Scientist: The target is a BFN domain-containing protein from Propionibacteriaceae.

Target sequence: MIELDVVGVRVEVSTSSPMLLLRQSDGSRFLAIWIGAAEASAIVNALECAKPPRPLSHDLMSSLLELIDEPVEGVITDVEDGVFYGHLTVGDNEIEARPSDMIALALRSDFKISCLESVMDKAGVEVLEEAEDEVERFKEFLEHVTPEDFEG

Starting minibinder: SKERKEEVIKLGEKYVKILMELFEQGRGWILFSEEDFEKIKKFLRRFKKYTSSPEIREIARELLKMLNQ

Colleague: Nothing here is measured: all structures and effects on binding are computed predictions.

Scientist: The first candidate is K14→R/Y15→A/W29→L. Binder K14 has no steady partner, Y15 lies against target R137, F138 and F141, and W29 against target M19 and W34. Is binding preserved?

Colleague: No, it's predicted to be reduced, and no reliable placement emerges. Alanine cannot cover the target's phenylalanines as a ring does, which may matter, but the changes can't be separated.

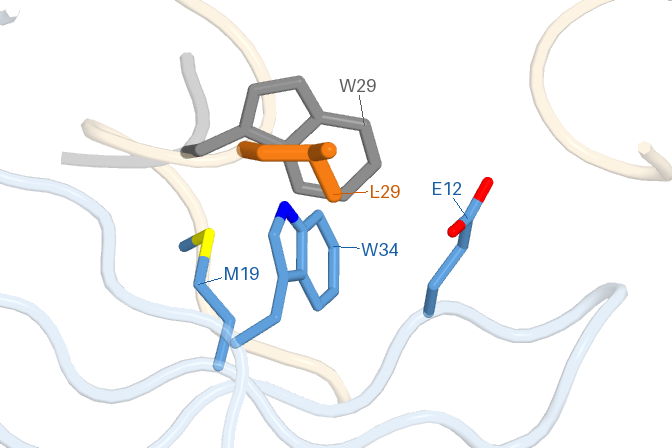
W29→L near target E12, M19 and W34, with the old side chain gray, the new one orange and target residues blue. Dashes in these pictures mark polar contacts in a single prediction; the text follows the consensus of the predictions, so the two can differ.

Scientist: Back on the starting design, what's the verdict on Y15→F/R27→L? This removes the hydroxyl from that same ring, and replaces an arginine hydrogen-bonded to the backbone of target E126.

Colleague: Neutral in the prediction, so the starting design stays. F15 keeps the tyrosine's partners, while L27 settles against target V125 and V127. The ring probably matters more than its hydroxyl, and hydrophobic contact may offset the lost hydrogen bond.

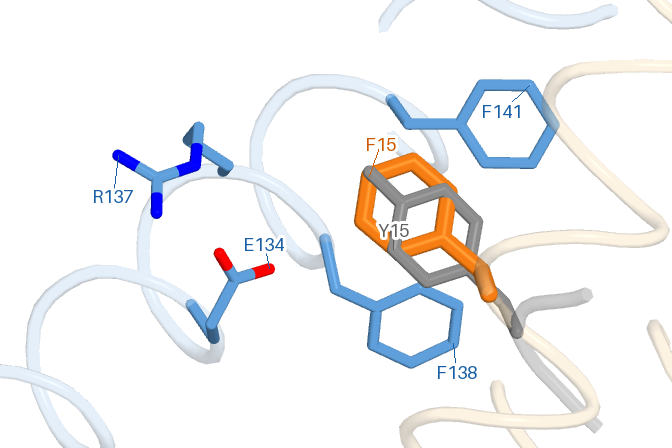
Y15→F beside target E134, R137, F138 and F141.

Scientist: Does I30→T/F47→T enhance binding? Binder I30 nestles among target L21, F30, V125 and V127, and F47 touches target F150.

Colleague: No, it greatly reduces predicted binding, leaving no trustworthy complex. Threonine is smaller and more polar than either residue, so it probably suits these greasy surfaces poorly. Either change could be responsible.

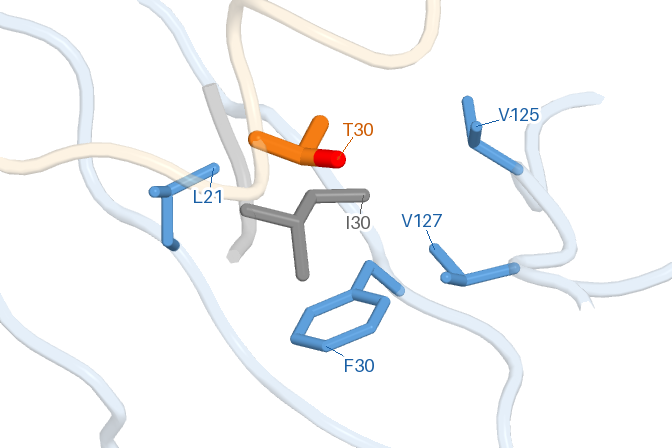
I30→T among target L21, F30, V125 and V127.

Scientist: Is S33→T/D36→E/R46→N harmful or helpful? Binder S33 grazes target R10, D36 forms a salt bridge with target K139, and R46 rests on target P147.

Colleague: Helpful by prediction, and this becomes the best design so far. E36 keeps the bridge and also lies along K139, while T33 and N46 make only glancing contact. Binder K14 and R27 gain salt bridges to target E134 and E132, though R4 loses its bridge to target D149. Glutamate's extra reach may help, but it isn't tested alone.

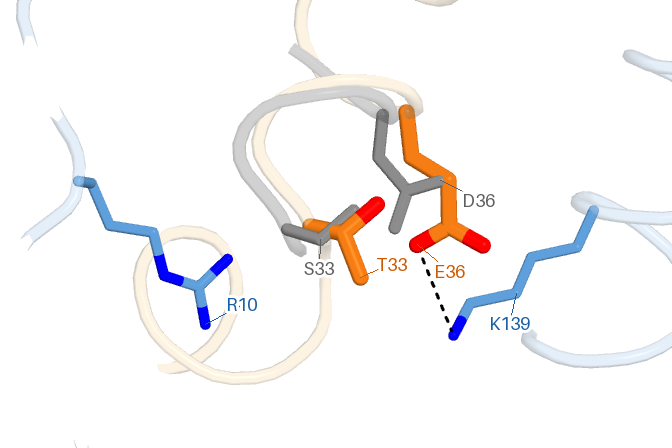
D36→E and S33→T with target K139 and R10.

Scientist: Building on that, is binding preserved with F32→N/K39→R/N68→S? Binder F32 contacts target V135, F138 and K139, and its backbone bonds to target R10. K39 pairs with target E143, and N68 makes a backbone hydrogen bond with target T15.

Colleague: No, predicted binding falls sharply, with no dependable arrangement. Arginine retains the positive charge, so I suspect the swap of a hydrophobic ring for a small amide at 32.

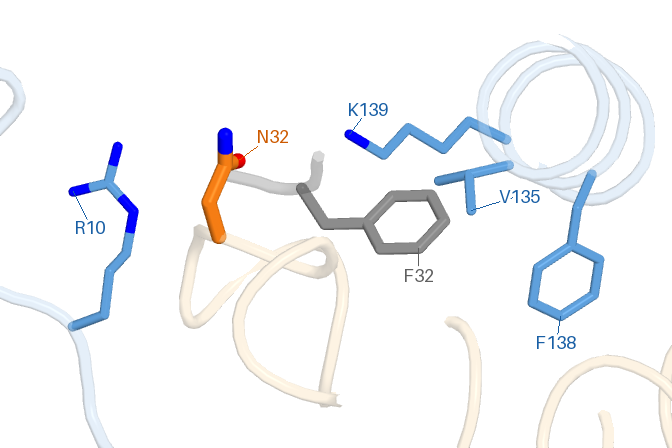
F32→N near target R10, V135, F138 and K139.

Scientist: What's the verdict on F43→N/Y50→N? Binder F43 sits against target F141 and L142, while Y50 touches target F150 and E151 and hydrogen-bonds to the latter.

Colleague: Strongly detrimental in the model, which cannot place the binder with confidence. Losing these rings probably strips away hydrophobic cover, and asparagine also tends to destabilize helices.

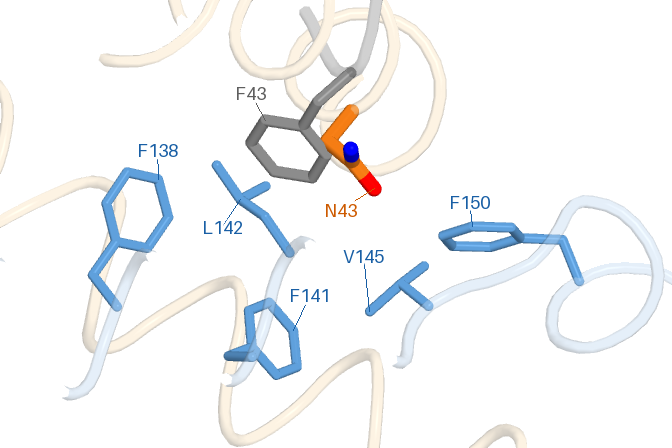
F43→N with target F138, F141, L142, V145 and F150.

Scientist: Does Y15→F/N68→G enhance binding? Binder Y15 now meets target E134, F138 and F141, and N68 has its backbone bond to target T15.

Colleague: No, it reduces predicted binding. F15 retains the phenylalanines and trades E134 for target R137. G68 loses the bond and just brushes target V13. Since Y15→F appeared in a neutral candidate earlier, glycine loosening the binder's tail is plausible, though the background differs.

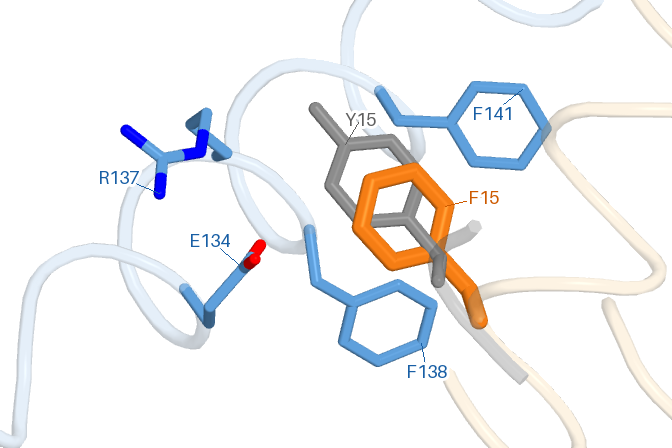
Y15→F alongside target E134, R137, F138 and F141.

Scientist: Is K5→Y/F32→D/K41→N harmful or helpful? Binder K5 touches target E151 and G152, bonding to the E151 backbone. F32 covers target V135, F138 and K139, and K41 hydrogen-bonds to target S14.

Colleague: Very harmful, the model predicts, and it finds no convincing complex. Burying aspartate's charge against valine and phenylalanine would be costly, although the lysine changes could contribute.

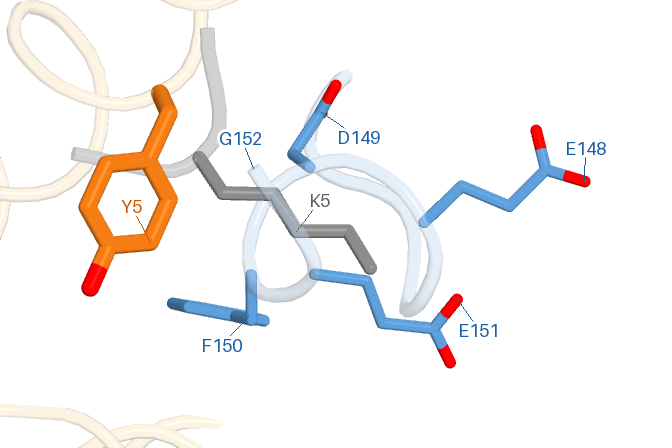
K5→Y beside target residues E148 through G152.

Scientist: Is binding preserved with I18→L/F32→I/F47→Y? Binder I18 leans on target E134, F32 occupies that same patch, and F47 meets target F150.

Colleague: No, it's predicted to be much reduced, and the binder's position is uncertain. Every replacement of F32 has accompanied a large drop, even this hydrophobic one. That suggests the flat ring matters, though it is never changed alone.

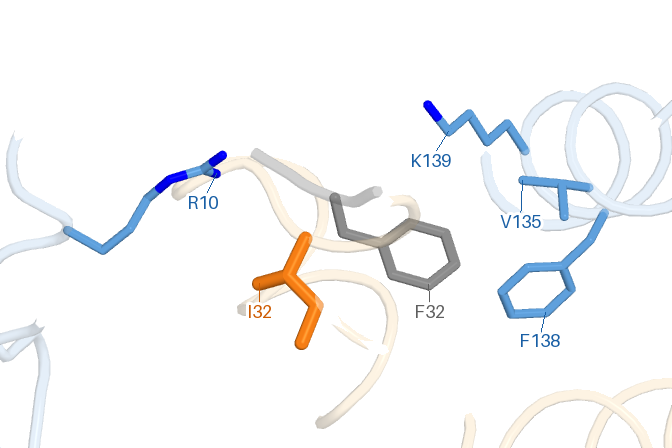
F32→I, laid onto the earlier design's pose, with target R10, V135, F138 and K139.

Scientist: And the verdict on E36→N/K39→A? These binder residues form salt bridges with target K139 and E143, respectively.

Colleague: Detrimental to predicted binding. N36 hardly reaches K139, A39 only skims target L142, and binder L31 loses its backbone bond to K139. Neutral side chains presumably forfeit useful charge pairing along this target helix.

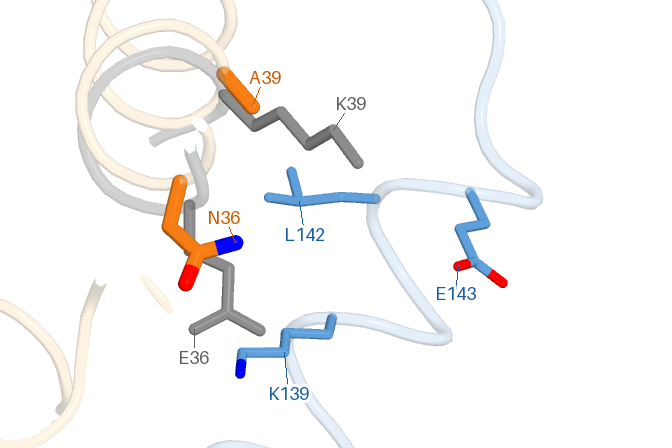
E36→N and K39→A facing target K139, L142 and E143.

Scientist: Does L11→E/W29→L enhance binding? Binder L11 touches target F141, and W29 lies against target M19 and W34.

Colleague: Yes, it enhances predicted binding, giving a new best design so far. E11 still touches F141, presumably through its carbon stem. L29 contacts target E12 and W34 and gains a backbone hydrogen bond to target R10, while binder R4 regains its bridge to target D149. The smaller leucine may let the backbone approach the target's strand. This also makes W29→L a less likely cause of the first candidate's drop.

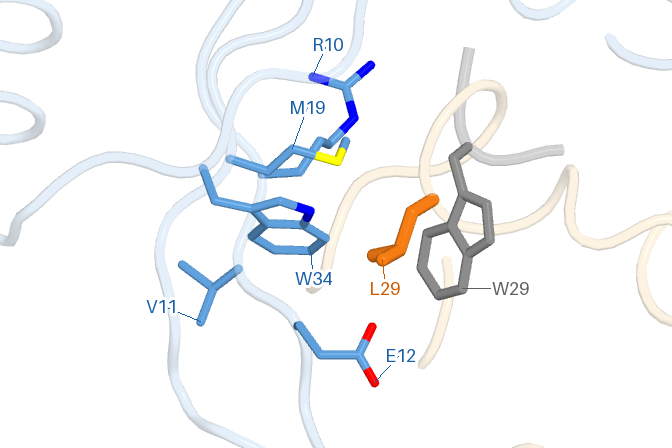
W29→L with target R10, V11, E12, M19 and W34.

Scientist: With those carried forward, is K5→I/R27→E harmful or helpful? Binder K5 touches target F150, E151 and G152. R27 lies on target V125 and V127 and bonds to the E126 backbone.

Colleague: Harmful, as modelled. I5 loses E151, E27 keeps only V127, and binder L29 and F32 lose their backbone bonds to target R10. Glutamate cannot donate arginine's hydrogen bond, and its charge may be unwelcome near target E126 and E132.

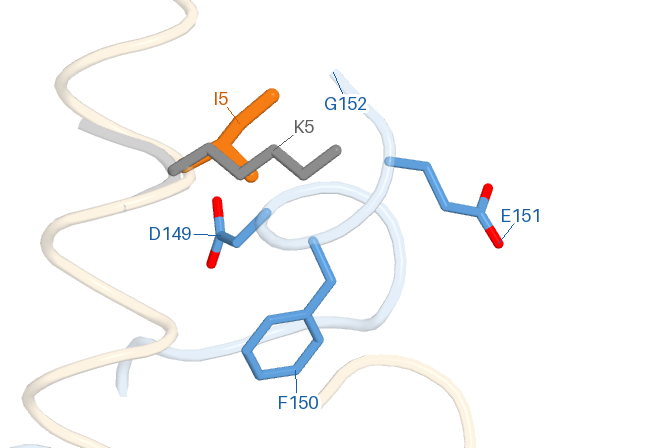
K5→I near target D149, F150, E151 and G152.

Scientist: Is binding preserved with L29→V/I30→F/Y50→F? Binder L29 touches target E12 and W34 and bonds to R10. I30 fills the patch around target L21, and Y50 contacts target F150 and hydrogen-bonds to E151.

Colleague: No, it's predicted to be reduced. V29 touches target R10 and M19 without the backbone bond. The binder's new F30 keeps isoleucine's partners and adds target A32, while F50 stays in contact but cannot bond to E151. The lost hydrogen bonds, or crowding by the bulkier ring at 30, may outweigh the added contact.

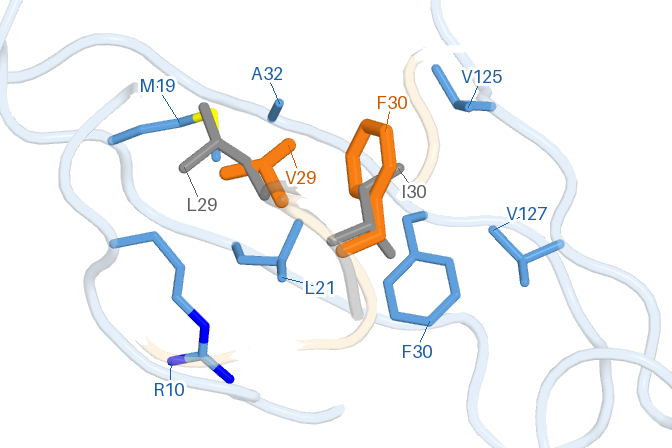
I30→F and L29→V amid target R10, M19, L21, F30, A32, V125 and V127.

Scientist: What's the verdict on K5→S/I40→V/L67→E? Binder K5 lies along target F150 through G152, I40 touches target F138, and L67 has no consistent partner.

Colleague: Beneficial in the prediction, making it the best design so far. S5 hydrogen-bonds to the F150 backbone, V40 retains F138, and binder R4 gains a bond to the backbone of target H144. A small polar residue may fit the target's tail more closely. E67 sits near the like-charged target E12, so its contacts don't explain the gain.

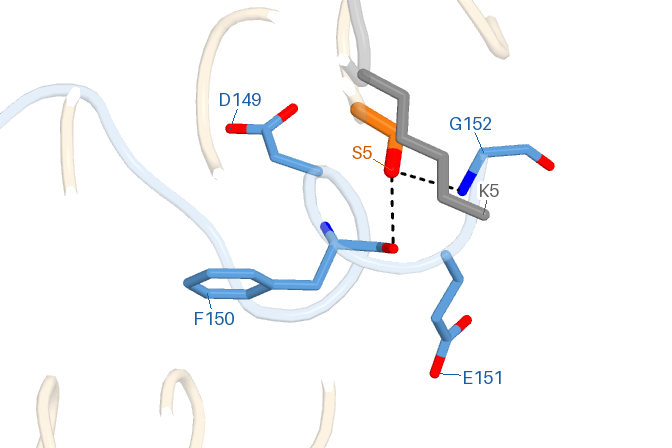
K5→S next to target D149, F150, E151 and G152.

Scientist: From there, does R27→L/L29→W/F47→I enhance binding? Binder R27 contacts target V125 through V127, L29 touches target E12 and bonds to R10, and F47 meets target F150.

Colleague: No, it greatly reduces predicted binding. L27 keeps only V127, W29 returns to target M19 without the R10 bond, and I47 still touches F150. Earlier designs tolerated L27 and W29, so losing the ring at 47 may add to the cost of those missing hydrogen bonds.

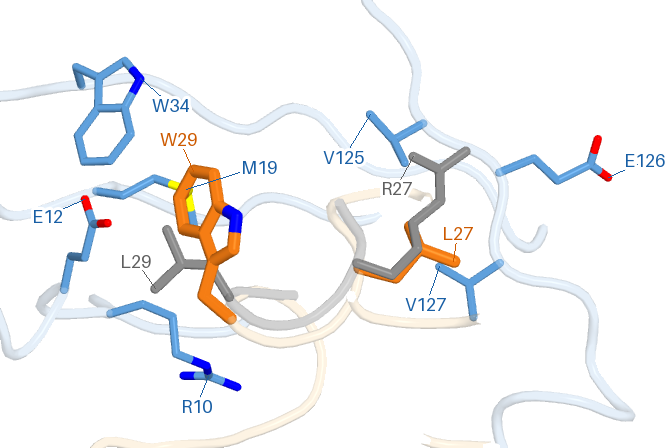
L29→W and R27→L with target R10, E12, M19, W34, V125, E126 and V127.

Scientist: Is I18→M/L31→M/N46→S harmful or helpful? Binder I18 touches target E134, and N46 target F150. L31 rests on target V127, E132 and V135, with a backbone bond to K139.

Colleague: Very harmful to predicted binding. M31 keeps leucine's contacts, M18 additionally reaches target V135 and F138, and S46 only grazes target P147 and F150. Binder K14 loses its bridge to E134, and R4 its bond to target H144, but the contacts don't explain so large a drop.

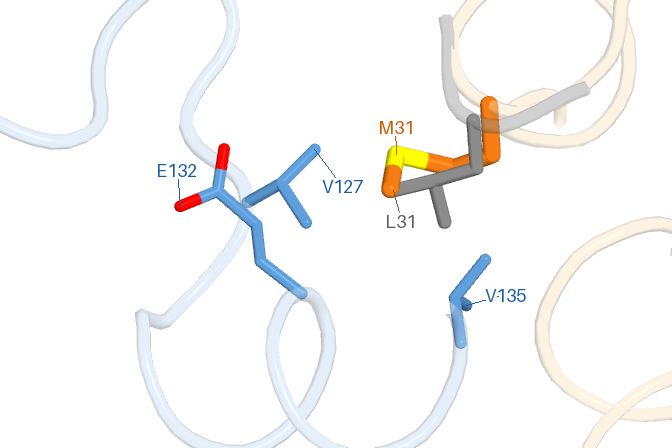
L31→M against target V127, E132 and V135.

Scientist: Which design is best overall?

Colleague: The one carrying K5→S/L11→E/W29→L/S33→T/D36→E/I40→V/R46→N/L67→E. It is predicted to bind far better than the start, with a confidently modelled interface.

Final sequence: SKERSEEVIKEGEKYVKILMELFEQGRGLILFTEEEFEKVKKFLRNFKKYTSSPEIREIARELLKMENQ

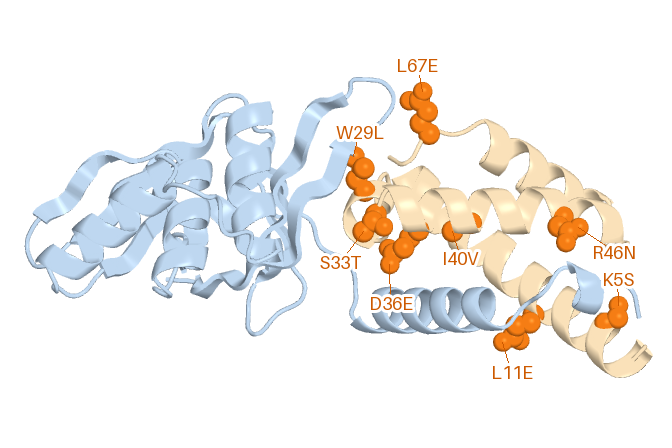
The whole final complex, with the target pale blue, the binder pale orange and side chains differing from the start as orange spheres.

Scientist: So what does this target want from a binder?

Colleague: The predictions favor a hydrophobic core, with aromatic rings at binder positions 15, 32, 43, 47 and 50 covering target V135, F138, F141, L142 and F150. Binder I30 and L31 supply aliphatic contact around target L21, F30 and V127, while leucine at 29 accompanies backbone bonding to target R10.

Around that core, they favor complementary charges: binder E36 with target K139, K39 with E143, R4 with D149, and K14 with E134. Serine at binder 5 and arginine at 27 can hydrogen-bond to the target's backbone.

They disfavor small or polar replacements in the core, any tested substitute for F32 or F47, an acid at 27, and neutralizing 36 and 39 together. Because the changes come in groups, each preference for an individual position remains an inference.